# Mutating a nanobody against a Spiroplasma EIIA protein

The target is the PTS system lactose-specific EIIA component from Spiroplasma.

Target sequence: MNDRVEGKKYVKKKRNNIKGLELVAYAGEARSLIMECINNAKNNDFEKIDELMKEAEELLNQAHRSQADMLFEEAKEEYNEITLTIIHGQDHLMTTLLLKDLAYNLIEFWKKQKKWLELF

Starting nanobody, numbered sequentially along the chain: QVQLQESGGGLEQPGGSLRLSCATSGVKFRISITGWYRQAPGKQRELVATFLGEDVIEYADFVEGRFTISRDNAKNTVYLQMNGLRPEDTAVYYCHALIIDRRTHRAGEYWGQGTQVTVSS

A model of the two together, with the target as the first chain:
Amino acid sequence: MNDRVEGKKYVKKKRNNIKGLELVAYAGEARSLIMECINNAKNNDFEKIDELMKEAEELLNQAHRSQADMLFEEAKEEYNEITLTIIHGQDHLMTTLLLKDLAYNLIEFWKKQKKWLELF
Amino acid sequence: QVQLQESGGGLEQPGGSLRLSCATSGVKFRISITGWYRQAPGKQRELVATFLGEDVIEYADFVEGRFTISRDNAKNTVYLQMNGLRPEDTAVYYCHALIIDRRTHRAGEYWGQGTQVTVSS
Repeated sequence: MNDRVEGKKYVKKKRNNIKGLELVAYAGEARSLIMECINNAKNNDFEKIDELMKEAEELLNQAHRSQADMLFEEAKEEYNEITLTIIHGQDHLMTTLLLKDLAYNLIEFWKKQKKWLELF
Repeated sequence: QVQLQESGGGLEQPGGSLRLSCATSGVKFRISITGWYRQAPGKQRELVATFLGEDVIEYADFVEGRFTISRDNAKNTVYLQMNGLRPEDTAVYYCHALIIDRRTHRAGEYWGQGTQVTVSS
């Protein structure tokens, strides 16, 4: 507890941080799109992958904006509670960024496999 | 237009059960952030339970295993099964969703009008 909790009731305690919820939502939706791209590539269906990956990157940009907003508020020395929602949101963002990088490699692998098979 | 509609509230005895439902209309996509908040007289609105994506659920500490959140994605409906009801559970229960517009990639927050749950002492 930071401040005198007994004599001062912060109305913001235990409340969902909307920015944390946005982070979870944006990163989660991006993850869903990236997984769709991986599945499509696995099945040699590359038609929509560029479009879907671009959409996922836009959603990850929005997630970064939500994260930046929270960091800006922290730098202003305003009251700042770390909630489970924020921790989960940060976890979602980091794991989805890793998934994106892996997905590009998997997609490239299957593109090369398809091209190789077409030569025979 | 996005609309959230709660149902299932009412009067119950201590130890009893209620099941709340919230149907969301006006959305083409699966809703990844959705759940329940409550507001008792003289208190601030507080989280009860929410989905944080496909498989992650957060419950408030006061739930103590008595409530279970679930959903039917085909119907865009979220449920709250409330067991072991106590007088302190008396509140207006609100459905909540955070929905991303796929065209703008912007999140919007939506609330229902609330359903009253009363647990007699």

All structures and binding effects described here are predicted by computation, and none is measured.

1. What does G53D/I100V/R103K, spanning the binder's CDR2 and CDR3 loops, do to the starting design? Predicted affinity rises, and this candidate becomes the template, the design on which further mutations are made. Where G53 only grazes target V24, D53 hydrogen-bonds to target H92. The shorter V100 stays against target A25 and Y26 but gives up E29 and L59, while position 103 has no lasting contact before or after. The new hydrogen bond may help, though its effect is not isolated.

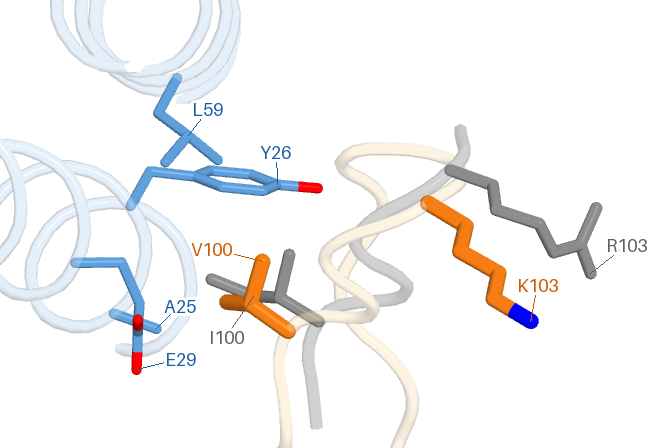
I100V and R103K near target A25, Y26, E29 and L59, with old side chains gray, new ones orange and target residues blue. These views use one predicted model apiece and draw its polar contacts as dashes; a bond that most other predictions lack is treated as absent in the text.

2. How does E58L/L98A/V100M compare with this template? It is far inferior by the score and cannot be placed reliably on the target. In the template, binder E58 hydrogen-bonds to the side chain and backbone of target T85, which a leucine side chain cannot do. Alanine probably also forfeits much of the packing of L98 against target L21 and E22, and methionine needs more room than V100.

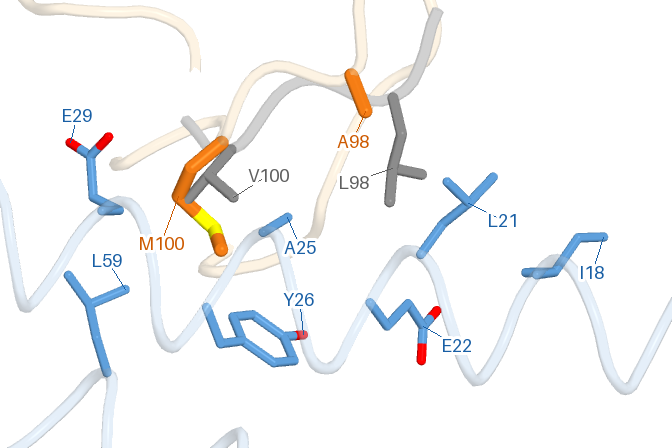
V100M and L98A near target I18, L21, E22, A25, Y26, E29 and L59.

3. What follows from L52K/R102S, in CDR2 and CDR3? Predicted affinity falls steeply, and no dependable binding arrangement emerges. Binder L52 normally rests against target L84, T85 and H88, while R102 forms a salt bridge with target E55. Putting a charge into the packed patch, removing one beside an acidic residue, or both could be responsible.

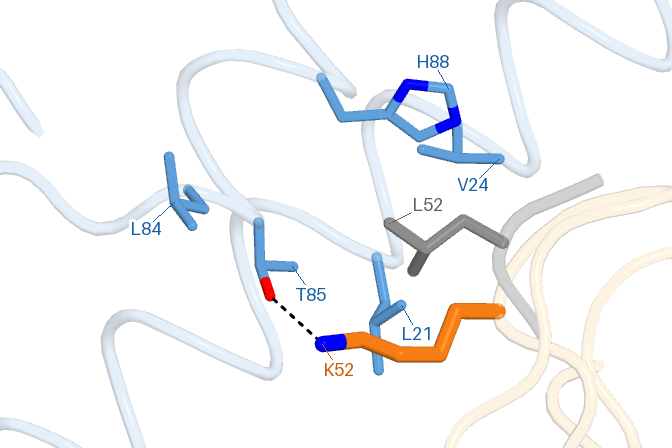
L52K beside target L21, V24, L84, T85 and H88.

4. Which way does H105G/R106T/E109N, all in CDR3, move predicted affinity? It falls a long way. H105 lies against target E55, E58 and L59, whereas G105 offers only a backbone hydrogen bond to target Q62. N109 loosens the contact that E109 has with target I18, and position 106 stays marginal. Lost packing and the flexibility of glycine are plausible causes.

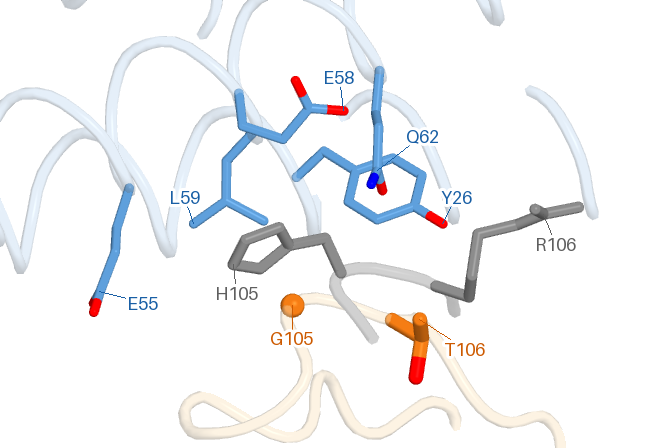
H105G and R106T with target Y26, E55, E58, L59 and Q62.

5. Is V56R/V100I/R102K superior or inferior to the template? It is inferior by the score. R56 adds a hydrogen bond to target H88 and I100 reaches target L59, but K102 loses the salt bridge that arginine makes with target E55. The binder also shifts, pulling its L52 off target L84 and T85 and breaking the bond from its E58 to the T85 backbone. These losses appear to outweigh the gains.

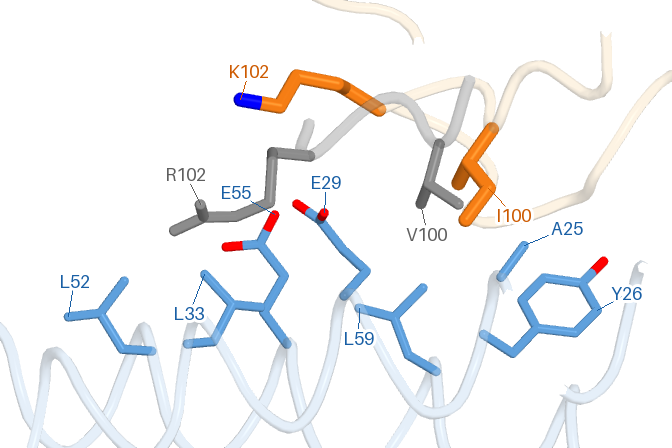
V100I and R102K among target residues A25, Y26, E29, L33, L52, E55 and L59.

6. What happens with L52H/H105K? Predicted affinity is essentially unchanged, and the template stays. H52 hydrogen-bonds to target H88 and trades contact with target L84 and T85 for L21 and V24. K105 keeps the packing of histidine and adds a salt bridge to target E58 and a backbone hydrogen bond to target Q62. Binder R102, however, loses its packing against target L33 and E55, so gains and losses may cancel.

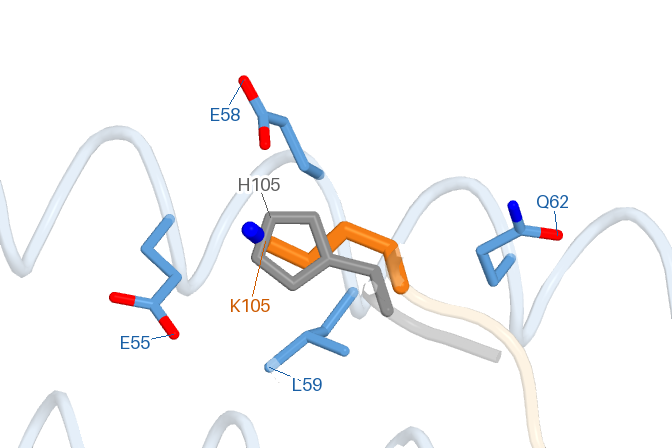
H105K beside target E55, E58, L59 and Q62.

7. How do the neighbouring CDR2 mutations V56I/I57A fare? The candidate is far inferior by the score, and its position on the target is uncertain. In the template, V56 sits against target L84 and H88, while I57 only brushes L84. These contacts do not readily explain so large an effect.

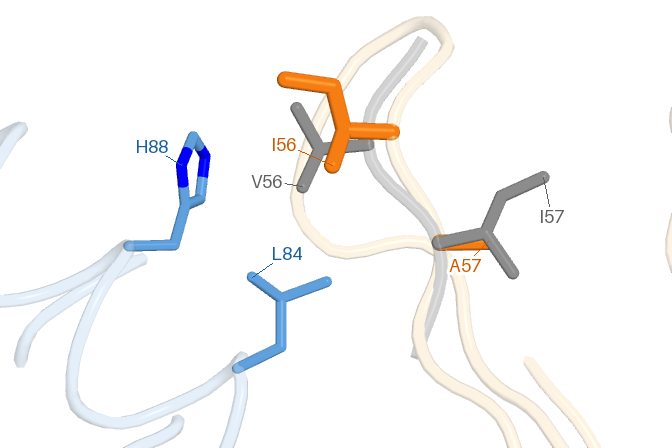
V56I and I57A, overlaid on the template's pose, with target L84 and H88.

8. What is the effect of I57L/E58Y/R106L? Predicted affinity falls sharply, leaving no trustworthy model of the complex. Binder I57 and R106 hardly meet the target, so suspicion rests on binder E58, which lies against target L84 and hydrogen-bonds to T85. A bulky tyrosine may be unable to reproduce the geometry of that carboxylate.

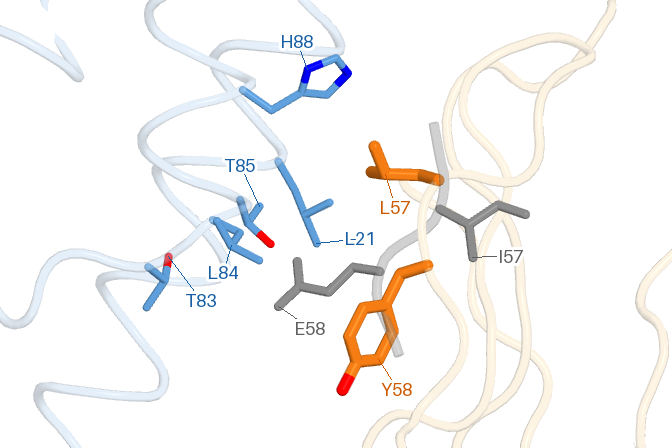
E58Y and I57L near target L21, T83, L84, T85 and H88.

9. Where does S32N/H105A/R106S, in CDR1 and CDR3, stand against the template? It is superior by the score and becomes the new template. A105 retains only target E58 from the histidine's packing partners, S106 skims target Y26, and N32 has no stable contact. The gains appear nearby, where binder R102 forms a salt bridge with target E36 and K103 pairs with target E51 and E55. Smaller side chains may let the loop bring its positive charges closer to this acidic surface.

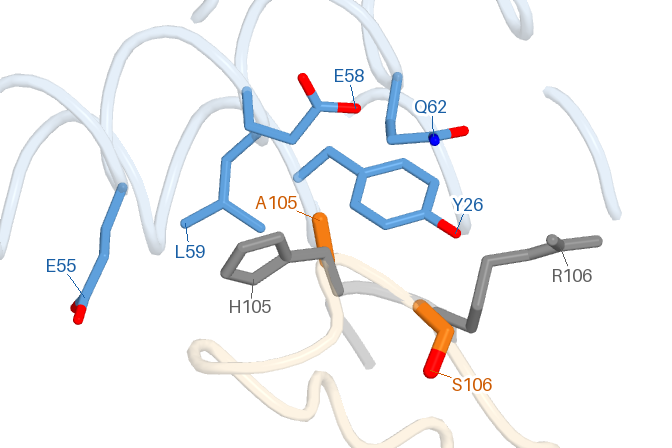
H105A and R106S with target Y26, E55, E58, L59 and Q62.

10. What does L52F/I57L/L98W do to predicted affinity? It falls greatly, and the binder finds no convincing placement. In the template, binder L52 fits against target L84, T85 and H88, and L98 against target L21 and E22. Aromatic rings may be too large for these spots on the target's helices, although neither is tested alone.

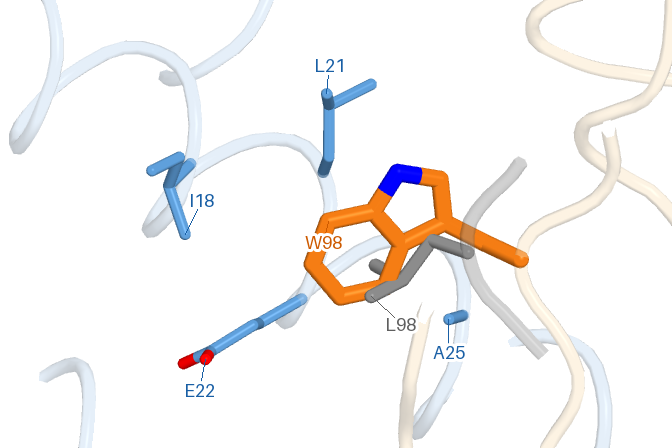
L98W beside target I18, L21, E22 and A25.

11. How does the template respond to D53Q/E58L/R102Y? The resulting candidate is far inferior by the score, with no reliable bound structure. Each mutation removes a charged group that is in use: D53 bonds to target H92, binder E58 to target T85, and R102 now pairs with target E29 and E36. Weakening polar contacts in both loops probably accounts for the result.

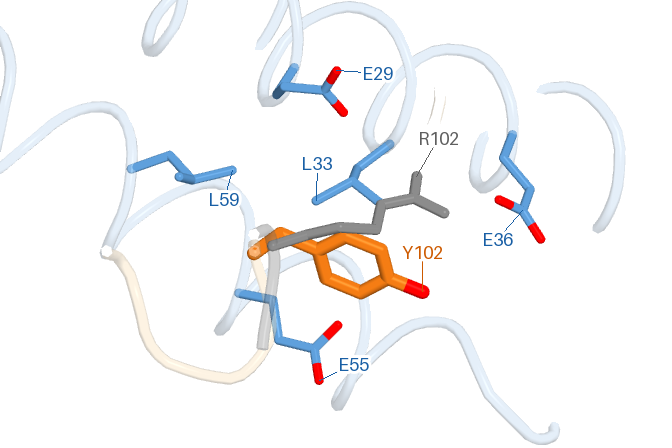
R102Y near target E29, L33, E36, E55 and L59.

12. What comes of I33R/V56H/R102I, with a mutation in each CDR? Predicted affinity falls heavily, and how the candidate would dock is unclear. Binder I33 occupies a nonpolar patch of target L21, V24 and A25, which probably suits arginine poorly. Conversely, isoleucine cannot make the salt bridges of R102 to target E29 and E36. Histidine also replaces the valine resting on target H88.

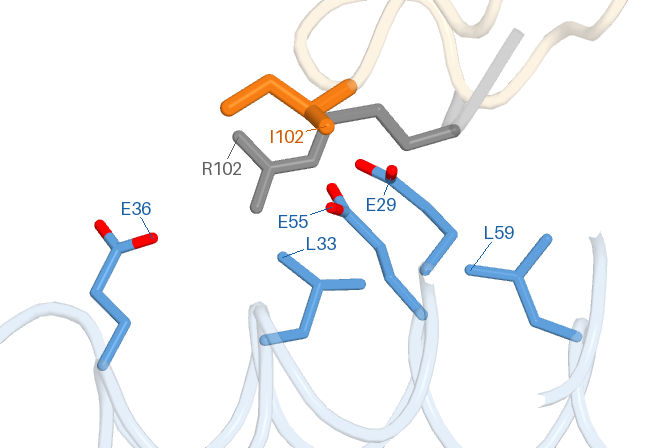
R102I, superimposed on the template's pose, with target E29, L33, E36, E55 and L59.

13. How does D53G/A105G/S106T rank? By the score it is far inferior, and its binding mode is unresolved. The mutations remove the side chain that hydrogen-bonds to target H92 and the methyl group at the position touching target E58, while S106 has little contact to lose. Glycine in both CDR2 and CDR3 may also make the loops harder to hold in shape.

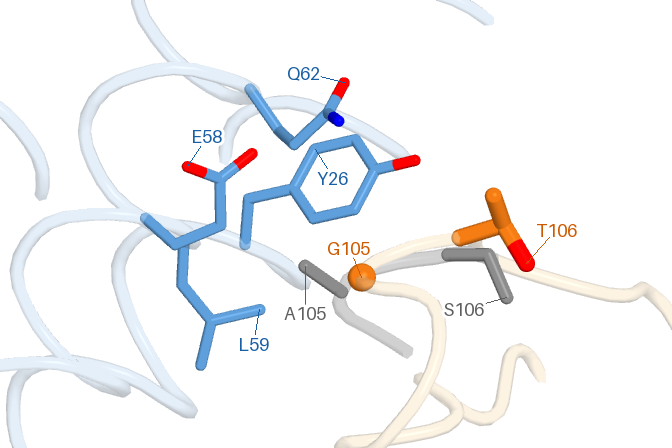
A105G and S106T near target Y26, E58, L59 and Q62.

14. Does predicted affinity rise or fall with R102K/A107G in CDR3? It falls steeply, with no well-defined complex. Lysine keeps the charge of R102 but lacks the broad guanidinium group that may help it span target E29 and E36. A107 leans on target Y26 and hydrogen-bonds to it through the backbone, and glycine would probably weaken that packing. Either mutation could be at fault.

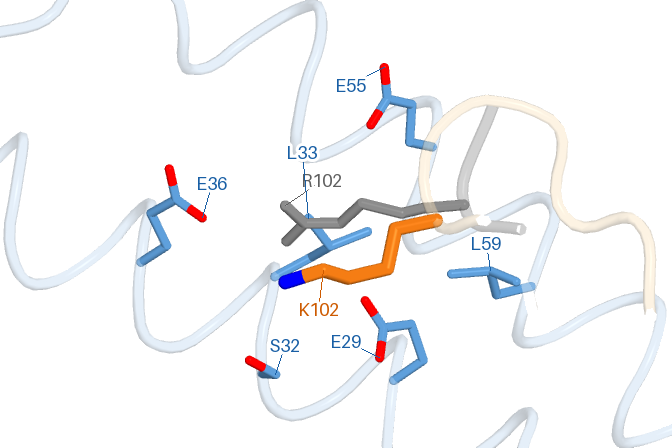
R102K, laid onto the template's pose, with target E29, S32, L33, E36, E55 and L59.

15. What do the aromatic mutations V56F/S106Y bring? This candidate is inferior by the score. F56 touches target L84 as well as H88, but binder L52 and E58 both lose L84, and the latter also loses its bond to the backbone of target T85. Y106, like serine, scarcely reaches target Y26. The phenylalanine seems to gain contact at its neighbours' expense.

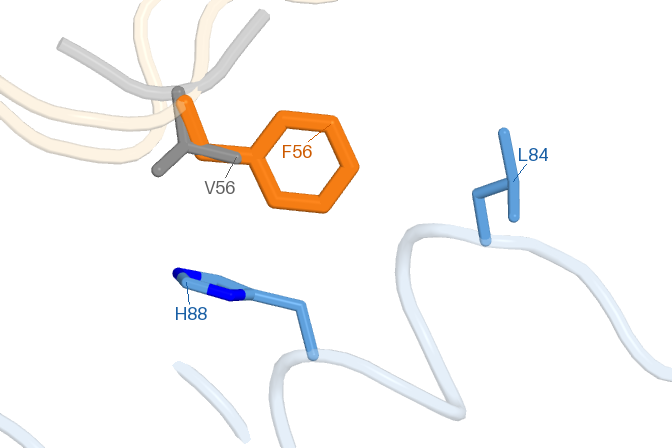
V56F beside target L84 and H88.

16. What is the outcome of D53A/E58I/A105S? Predicted affinity falls by a wide margin, and no credible placement is found. Alanine and isoleucine cannot supply the side-chain hydrogen bonds from binder D53 to target H92 and from binder E58 to target T85. That loss is a likely cause, though the more polar S105 may contribute.

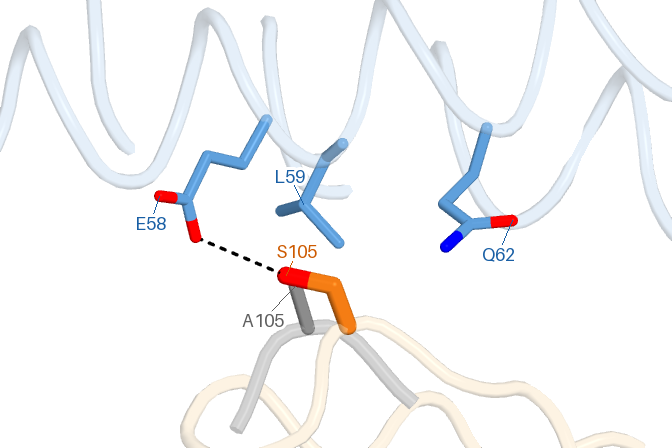
A105S near target E58, L59 and Q62.

17. How does I33L/E109Y, in CDR1 and CDR3, measure up? It is far inferior by the score. Leucine at binder position 33 keeps target L21 and A25 but loses V24, and Y109 exchanges packing against target I18 for a hydrogen bond to E22. Elsewhere, binder L52 comes away from target L84 and H88. Altered side-chain branching may disturb the neighbouring CDR2 contacts, though the tyrosine cannot be ruled out.

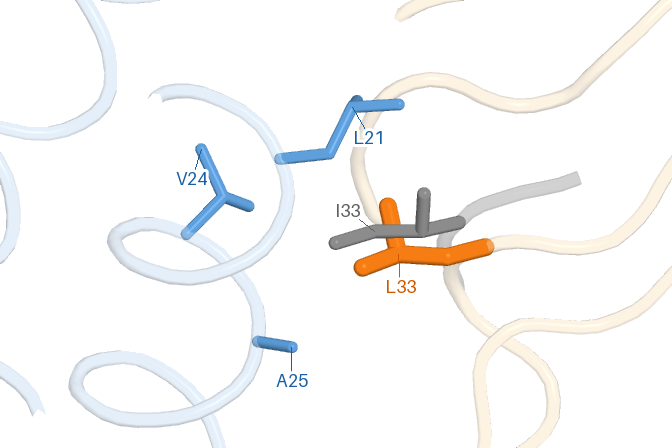
I33L beside target L21, V24 and A25.

18. What results from L98I/E109N in CDR3? Predicted affinity rises, and the candidate becomes the template. I98 preserves the contact of leucine with target L21 and E22, while N109 leaves target I18 and hydrogen-bonds to E22. In CDR1, binder R30 gains a salt bridge to target E29, and N32 hydrogen-bonds to E29 and settles against target A25. Removing a negative charge near E22 may help, but E109N also occurs in the far inferior candidate 4, so it is no guarantee of a gain.

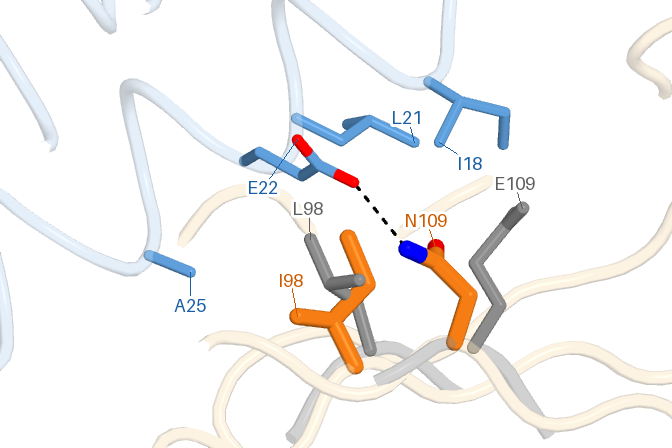
L98I and E109N with target I18, L21, E22 and A25.

Candidate 18 is the best design overall and is far superior to the start by the score. It carries S32N/G53D/L98I/I100V/R103K/H105A/R106S/E109N, and its interface is predicted with confidence.

Final sequence: QVQLQESGGGLEQPGGSLRLSCATSGVKFRINITGWYRQAPGKQRELVATFLDEDVIEYADFVEGRFTISRDNAKNTVYLQMNGLRPEDTAVYYCHAIIVDRKTASAGNYWGQGTQVTVSS

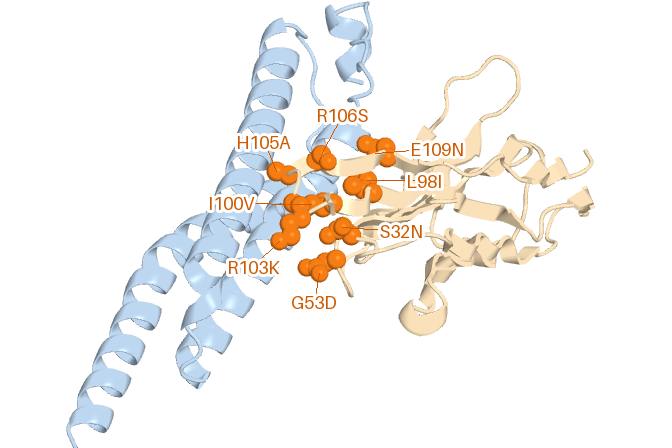
The whole final complex, with the target pale blue, the binder pale orange and side chains that differ from the start as orange spheres.

Against this target, the predictions favor compact nonpolar side chains along the helix bearing L21, V24, A25 and Y26, supplied by binder I33, I98, V100 and A107. In CDR2 they favor aliphatic L52 and V56 against the target's L84 to H88 stretch, with the carboxylates of binder D53 and E58 hydrogen-bonding to target H92 and T85.

The target's acidic residues call for positive or neutral polar partners: binder R30 and N32 for E29, R102 for E29 and E36, K103 for E51 and E55, and N109 for E22. Small residues at binder positions 105 and 106 accompany the best arrangement of these charges.

The predictions disfavor candidates that put a positive charge at binder position 33 or 52, replace binder E58 or R102, introduce glycine at 105 or 107, or place large hydrophobic rings at 52, 56 or 98. Because every candidate combines mutations, these preferences are inferred from patterns and are not established for single residues.